# Substitutions in a nanobody against a MarR family regulator

The target is a DNA-binding MarR family transcriptional regulator from an unclassified Rhodanobacter.

Target sequence: MSLRDVFSDLVRLETDMWNAIDARLRKEAGVPLGTFSVLLIIDAVTDCYVKDIAEKLPMTVGGASQAVDRIMAKGLCSRKAEATDRRVSIVELTALGKKTIAMGGPVFDDELQRWLGNTDSKRITEFGKTLAKLRASAGGRDPG

Starting nanobody, numbered sequentially along its chain: EVQLVESGGGLVQAGGSLRLSCVASGIRKLSAMLAWYRQPPGNERDWVATILEDVAAYADSVKGRFTVSRDNAKNTLYLQMNSLEPEDTATYYCWDSVREIWGQGTLVTVSS

Predicted starting complex, target first:
Amino acid sequence: MSLRDVFSDLVRLETDMWNAIDARLRKEAGVPLGTFSVLLIIDAVTDCYVKDIAEKLPMTVGGASQAVDRIMAKGLCSRKAEATDRRVSIVELTALGKKTIAMGGPVFDDELQRWLGNTDSKRITEFGKTLAKLRASAGGRDPG
Amino acid sequence: EVQLVESGGGLVQAGGSLRLSCVASGIRKLSAMLAWYRQPPGNERDWVATILEDVAAYADSVKGRFTVSRDNAKNTLYLQMNSLEPEDTATYYCWDSVREIWGQGTLVTVSS
Repeated sequence: MSLRDVFSDLVRLETDMWNAIDARLRKEAGVPLGTFSVLLIIDAVTDCYVKDIAEKLPMTVGGASQAVDRIMAKGLCSRKAEATDRRVSIVELTALGKKTIAMGGPVFDDELQRWLGNTDSKRITEFGKTLAKLRASAGGRDPG
Repeated sequence: EVQLVESGGGLVQAGGSLRLSCVASGIRKLSAMLAWYRQPPGNERDWVATILEDVAAYADSVKGRFTVSRDNAKNTLYLQMNSLEPEDTATYYCWDSVREIWGQGTLVTVSS
């Protein structure tokens, strides 16, 4: 198996998984996977700034800010001024945003189980370790 | 073919009330997430309210005056608008977030 084959298979797997999860989240929770991913970060990070979203999803701060604005326009999150610097905002979930996670989380997990759960758990664990090593080796590189 | 058809718009005096309906045809079940948007004359489309099953969220400009609700048996989304103000004048659209389709809109005009 060539390195080009490895790259092609990785791209196809990610794309197919993304599309399947995205389709189910839209149907079951009313949001695309891109939106759902942002909601999960807002939920997980105490005092979530737009910068935190940009760091956890490979996007610019400007791109993250635009994503937050679109999510606010659906009523799923809100901004509040940071207490010590009003030019910086903290992003938090609304009740609707929390409900979206509650409905979408099981759907997301179920899709992951369908894609990854039929493979031997030892093999999935080794795959995850390999991905982590590859990402660590690339750490700090400018993808530009 | 799935269609969303809004109705209930019209001319109303400031302080009045209207109830908008959005009937979904060509489906067995309403989508889980539905929303109302509005487009004031000469302006962009603004979010009004979203409902996901039994949980709703509202734009600040309409909180306490508007109530979104759904009747799954009738495949209908509602917007109850109370204490209407001239600034509420707009074409109101329903939005199906799952199917990503808009209704045709219904005009609400609030006179002072």

All structures and outcomes described here are computed, and none has been measured.

## E100R

Glu100, in the binder's CDR3, forms a salt bridge with target Arg26. With arginine in its place, predicted binding is greatly reduced. No reliable pose emerges, probably because the substitution turns an attractive charge pair into a repulsive one.

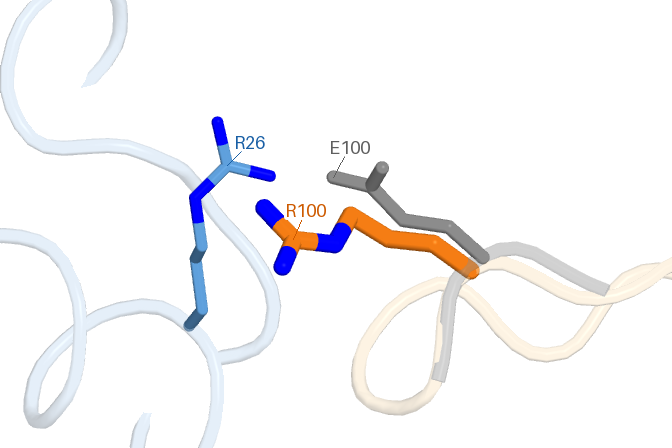
E100R beside target Arg26, with the old side chain gray, the new one orange and target residues blue. Dashes in these pictures mark polar contacts in a single prediction; the text counts only contacts that most of the models share.

## L52D

Leu52, in CDR2, lies against the target's helical Leu96, Lys99, Thr100 and Met103. Aspartate here is predicted to be very harmful. The complex cannot be placed with confidence, which suggests that this largely nonpolar surface cannot compensate for stripping water from a carboxylate.

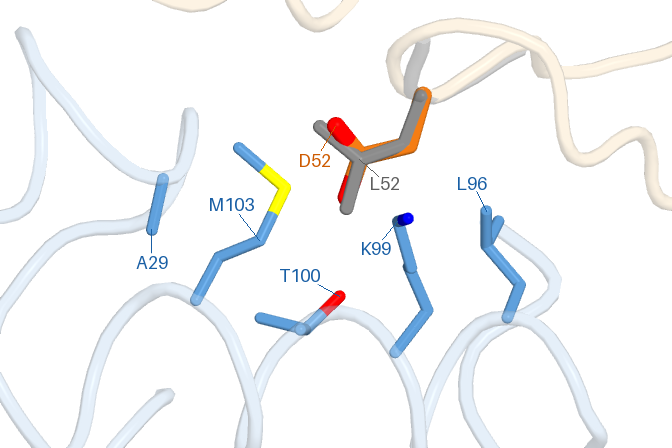
L52D among target Leu96, Lys99, Thr100 and Met103.

## V98E

Val98 of CDR3 rests on target Arg26. Glutamate is predicted to improve binding, and this variant becomes the working design. Glu98 keeps the Arg26 contact and adds a salt bridge to target Lys27, so an acid appears to suit this basic stretch of helix.

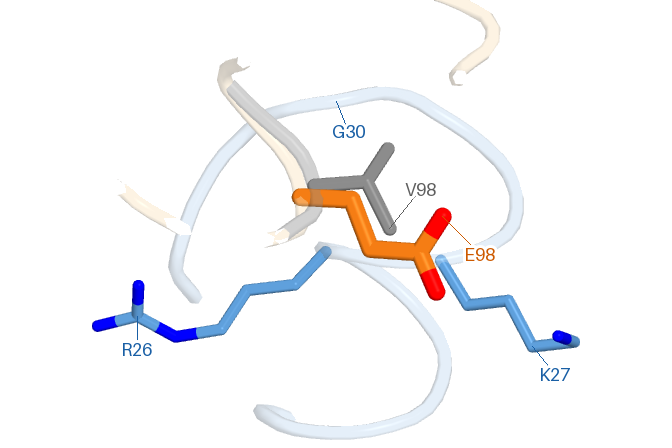
V98E with target Arg26, Lys27 and Gly30.

## S97Q

Ser97 of CDR3 hydrogen-bonds to the backbone of Gly30, in a target loop. The glutamine variant scores below the working design. Gln97 touches Gly30 without that bond, and binder Tyr37 loses its hydrogen bond to the target's Ala73 backbone. The longer side chain may push the surfaces out of register.

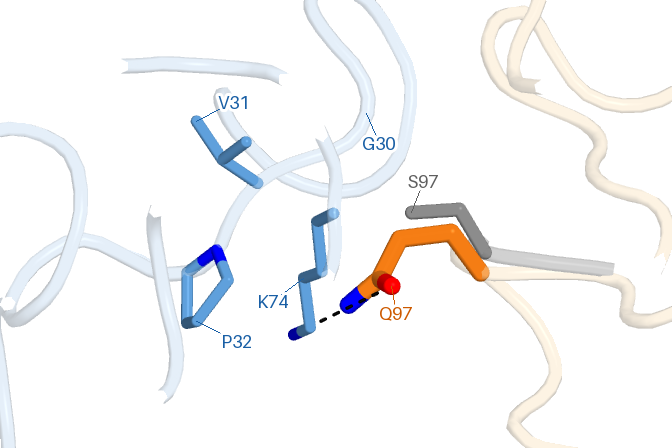
S97Q near target Gly30, Val31 and Lys74.

## D54W

Asp54 of CDR2 pairs with target Lys99. Tryptophan is expected to hurt. It finds no lasting contact, so the loop seems to give up a charge complementary to the lysine and gain no packing in return.

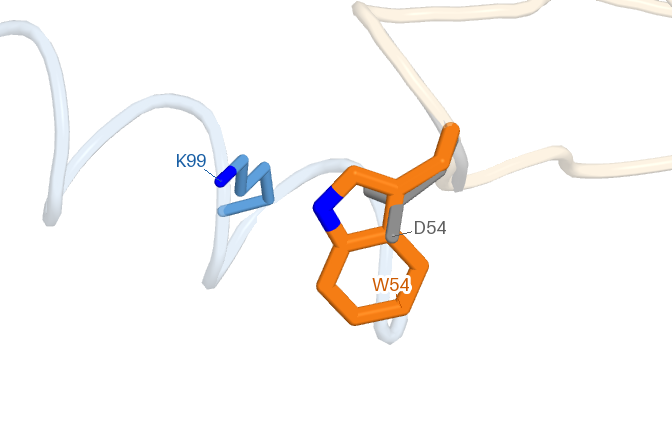
D54W beside target Lys99.

## A57L

Ala57 of CDR2 sits against target Gly75 and Leu96. Leucine is predicted to impair binding severely. The variant has no dependable pose to explain this, although a bulky, branched side chain may fit poorly beside the Gly75 loop.

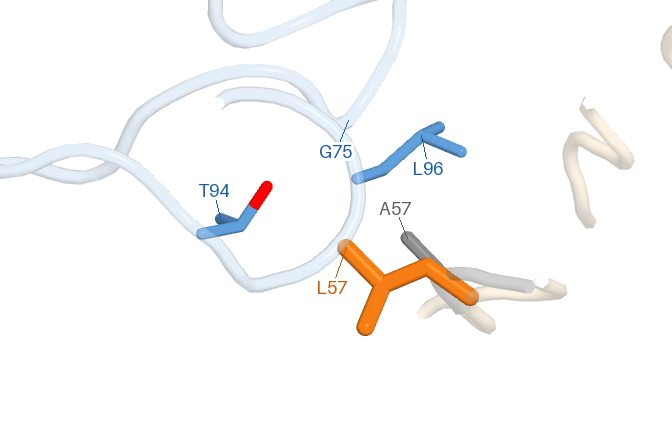
A57L with target Gly75, Thr94 and Leu96.

## L52E

Glutamate next replaces binder Leu52 on the target surface running from Leu96 to Met103. The variant scores far below the working design. As with aspartate, the pose is uncertain, and the extra methylene apparently does not offset the cost of burying a charge.

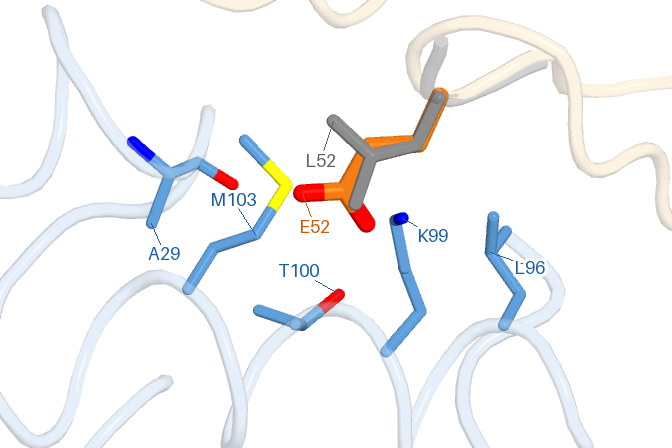
L52E among target Leu96, Lys99, Thr100 and Met103.

## S97G

Glycine removes the side chain of binder Ser97, the hydrogen-bond partner of target Gly30. Predicted binding is improved, and the substitution joins V98E in the working design. Gly97 only grazes Gly30, while Met33 of CDR1 now reaches target Leu76. Room for the surfaces to settle seems to matter more than the hydrogen bond.

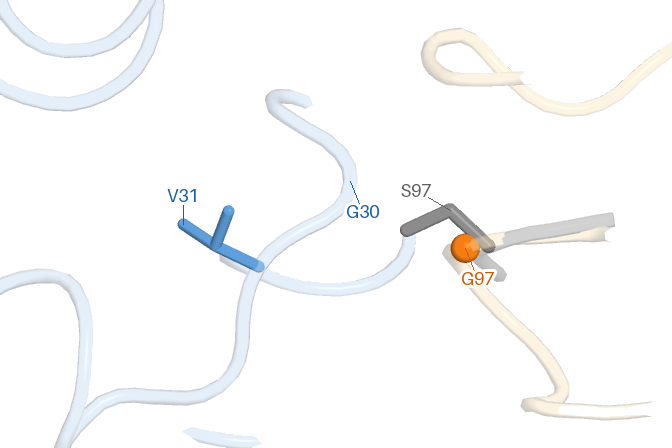
S97G beside target Gly30 and Val31.

## A32V + A57E

Ala32 of CDR1 brushes target Lys27 through Gly30 and Met103, while binder Ala57 touches Leu96. Together, valine at 32 and glutamate at 57 are predicted to be helpful, and both are carried forward. Val32 packs against target Ala29 and Met103, plausibly filling a small nonpolar gap, and Glu57 lies along Thr94 and Leu96. This variant alone cannot assign the credit.

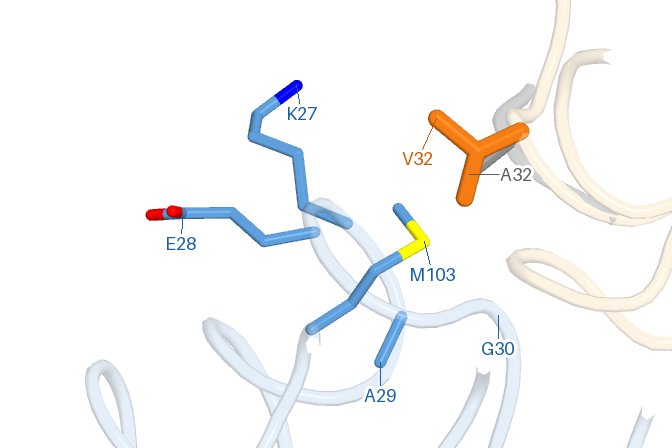
A32V with target Lys27, Glu28, Ala29, Gly30 and Met103.

## V55D

Val55 of CDR2 contacts target Leu96 and Lys99. With aspartate, predicted binding is essentially unchanged, and the working design keeps valine. Asp55 leaves Leu96 and takes over the Lys99 salt bridge from binder Asp54, while the Leu52 backbone gains a hydrogen bond to that lysine. The gains and losses appear to cancel.

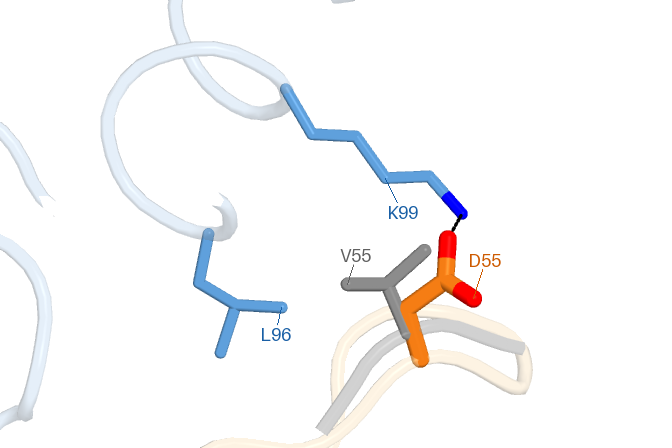
V55D with target Leu96 and Lys99.

## D54Y + G97M

Tyrosine replaces binder Asp54, the partner of target Lys99, and methionine replaces Gly97, which skims target Arg26 and Gly30. The pair is expected to hurt considerably. Tyr54 makes no stable contact, and Met97 leans on target Lys74. Binder Trp95 loses its contact with that lysine, and Tyr37 its packing on Ala73. Crowding at 97 and the missing acid at 54 could both contribute.

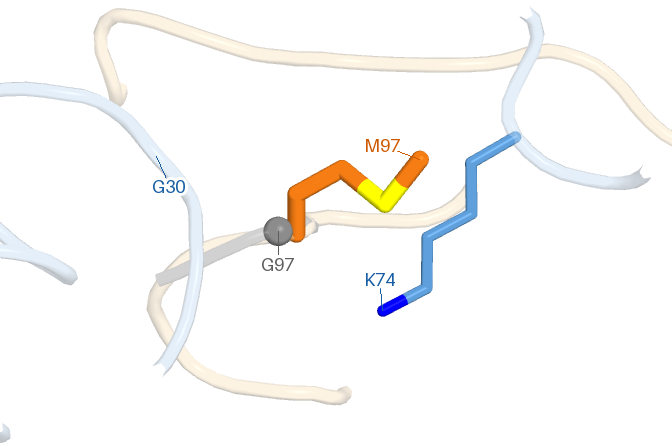
G97M with target Gly30 and Lys74.

## T50Y

Thr50 of CDR2 hydrogen-bonds to the target's Lys74 backbone and touches Leu96. With tyrosine, predicted binding is sharply reduced. The ring contacts both residues but loses the hydrogen bond. Binder Val55 gains target Ala95, yet Met33 leaves Val31 and Leu76, and Tyr37 loses its bond to Ala73. The ring probably wedges the center of the interface apart.

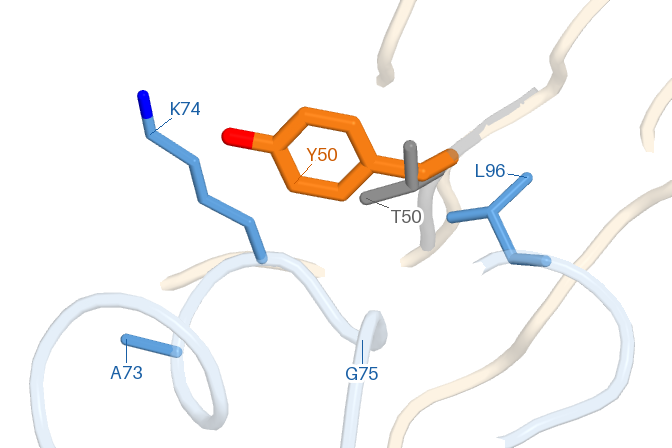
T50Y among target Ala73, Lys74, Gly75 and Leu96.

## L52I

Isoleucine keeps the size and nonpolar character of binder Leu52, which touches target Leu96, Lys99, Thr100 and Met103. The variant scores below the working design. Ile52 misses Thr100, binder Met33 trades target Val31 for Lys74, and Val32 picks up Glu28. Branching nearer the backbone seems to fit this surface less well.

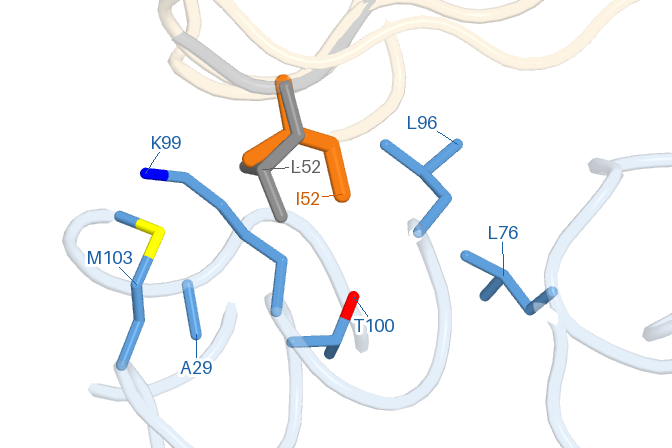
L52I with target Leu96, Lys99, Thr100 and Met103.

## E100R in the current working design

Binder Glu100, still paired with target Arg26, again becomes arginine, now with Glu98 nearby. The substitution is predicted to impair binding strongly. The nanobody adopts a different pose in which Arg100 has no consistent partner, suggesting that the neighboring acid cannot make up for the charge reversal.

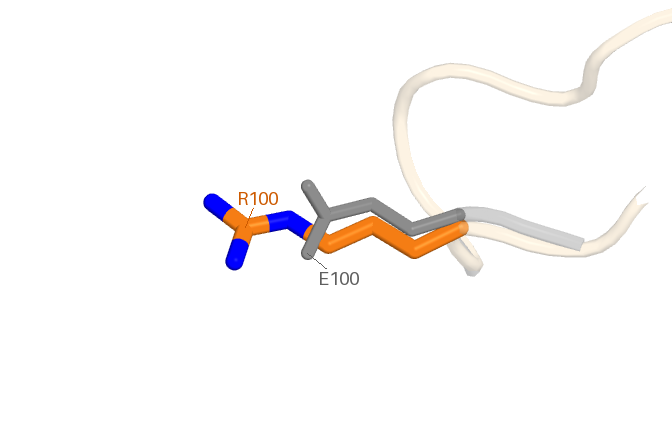
E100R with the earlier binder laid onto the variant's pose, and no target residue near enough to be drawn.

## L52Y

Tyrosine puts an aromatic ring where binder Leu52 meets target Leu96, Lys99, Thr100 and Met103. This is predicted to be very harmful. Tyr52 retains those contacts and hydrogen-bonds to the target's Ala29 backbone, and binder Val55 gains Ala95. However, binder Tyr37 no longer packs against Ala73, nor Glu53 against Met103. The ring may be too large to fit without displacing its neighbors.

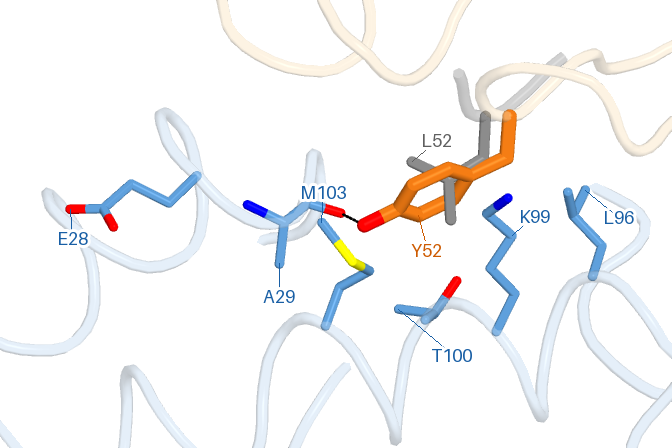
L52Y with target Ala29, Leu96, Lys99, Thr100 and Met103.

## V55W + G97Y

Tryptophan replaces binder Val55, on target Leu96 and Lys99, and tyrosine replaces Gly97, close to Arg26 and Gly30. The variant scores far below the working design. Trp55 adds target Ala95, and Tyr97 hydrogen-bonds to the Lys74 backbone. Binder Val32 gains Glu28, Met33 shifts from Val31 and Leu76 to Leu96, and Trp47 loses Ala73. Crowding at 97 would fit the earlier variants, but the two effects cannot be separated.

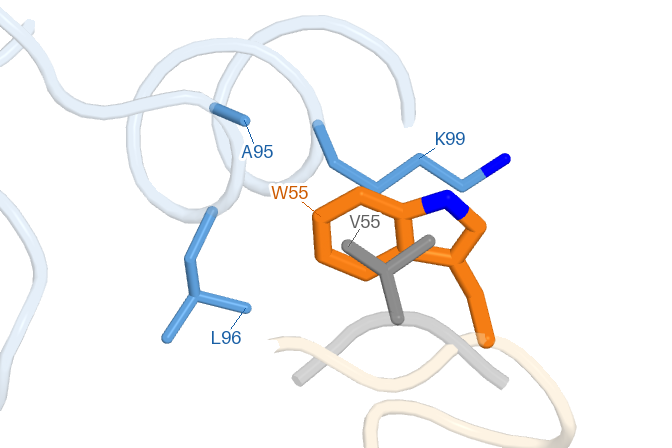
V55W with target Ala95, Leu96 and Lys99.

## E57A

Binder Glu57, lying along target Thr94 and Leu96, reverts to alanine. The change is predicted to be harmless but no better, so the working design keeps glutamate. Ala57 touches only Leu96, and the salt bridge between binder Asp54 and target Lys99 disappears without evident cost. Because this variant retains Val32, the benefit of A32V + A57E most likely comes from the valine.

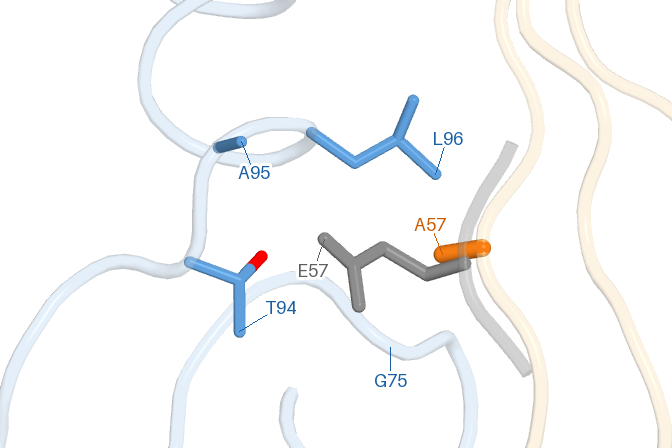
E57A with target Gly75, Thr94, Ala95 and Leu96.

## The resulting design

The best design carries A32V + A57E + S97G + V98E. It scores far above the starting nanobody, and its interface is predicted with confidence.

Final sequence: EVQLVESGGGLVQAGGSLRLSCVASGIRKLSVMLAWYRQPPGNERDWVATILEDVAEYADSVKGRFTVSRDNAKNTLYLQMNSLEPEDTATYYCWDGEREIWGQGTLVTVSS

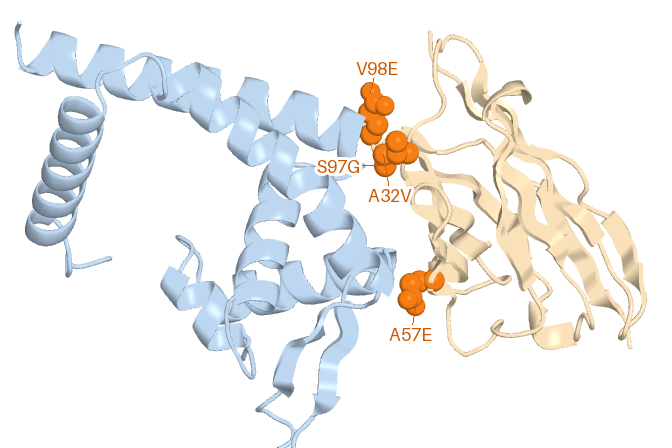
The final complex, with the target pale blue, the binder pale orange and the substituted side chains as orange spheres.

## What the target wants from a binder

The predictions favor close-fitting nonpolar side chains flanked by acids. Binder position 52 prefers leucine against the target's Leu96 to Met103 helix, and acids, isoleucine and tyrosine are all expected to hurt there. Valine suits position 32, beside target Ala29 and Met103, while binder Met33 covers Gly30, Val31 and Leu76.

Binder Thr50 and framework Tyr37 hydrogen-bond to the target backbone at Lys74 and Ala73, respectively, with Trp47 and Trp95 packing alongside. Several lower-scoring variants disturb this region, so the predictions favor keeping threonine at 50 and glycine at 97 and avoiding bulk at both. Position 57 accepts alanine or glutamate, but leucine is disfavored.

The target's basic residues call for negative charge. Binder Glu100 pairs with Arg26, and reversing its charge is predicted to be very harmful. Glutamate is also favored at 98, although in the final model it packs against Arg26 and Lys27 and forms a backbone hydrogen bond to Arg26, without the earlier salt bridge. Target Lys99 pairs with binder Glu53 and Asp54. There, the predictions favor an acid over an aromatic ring at 54, while position 55 tolerates either valine or aspartate.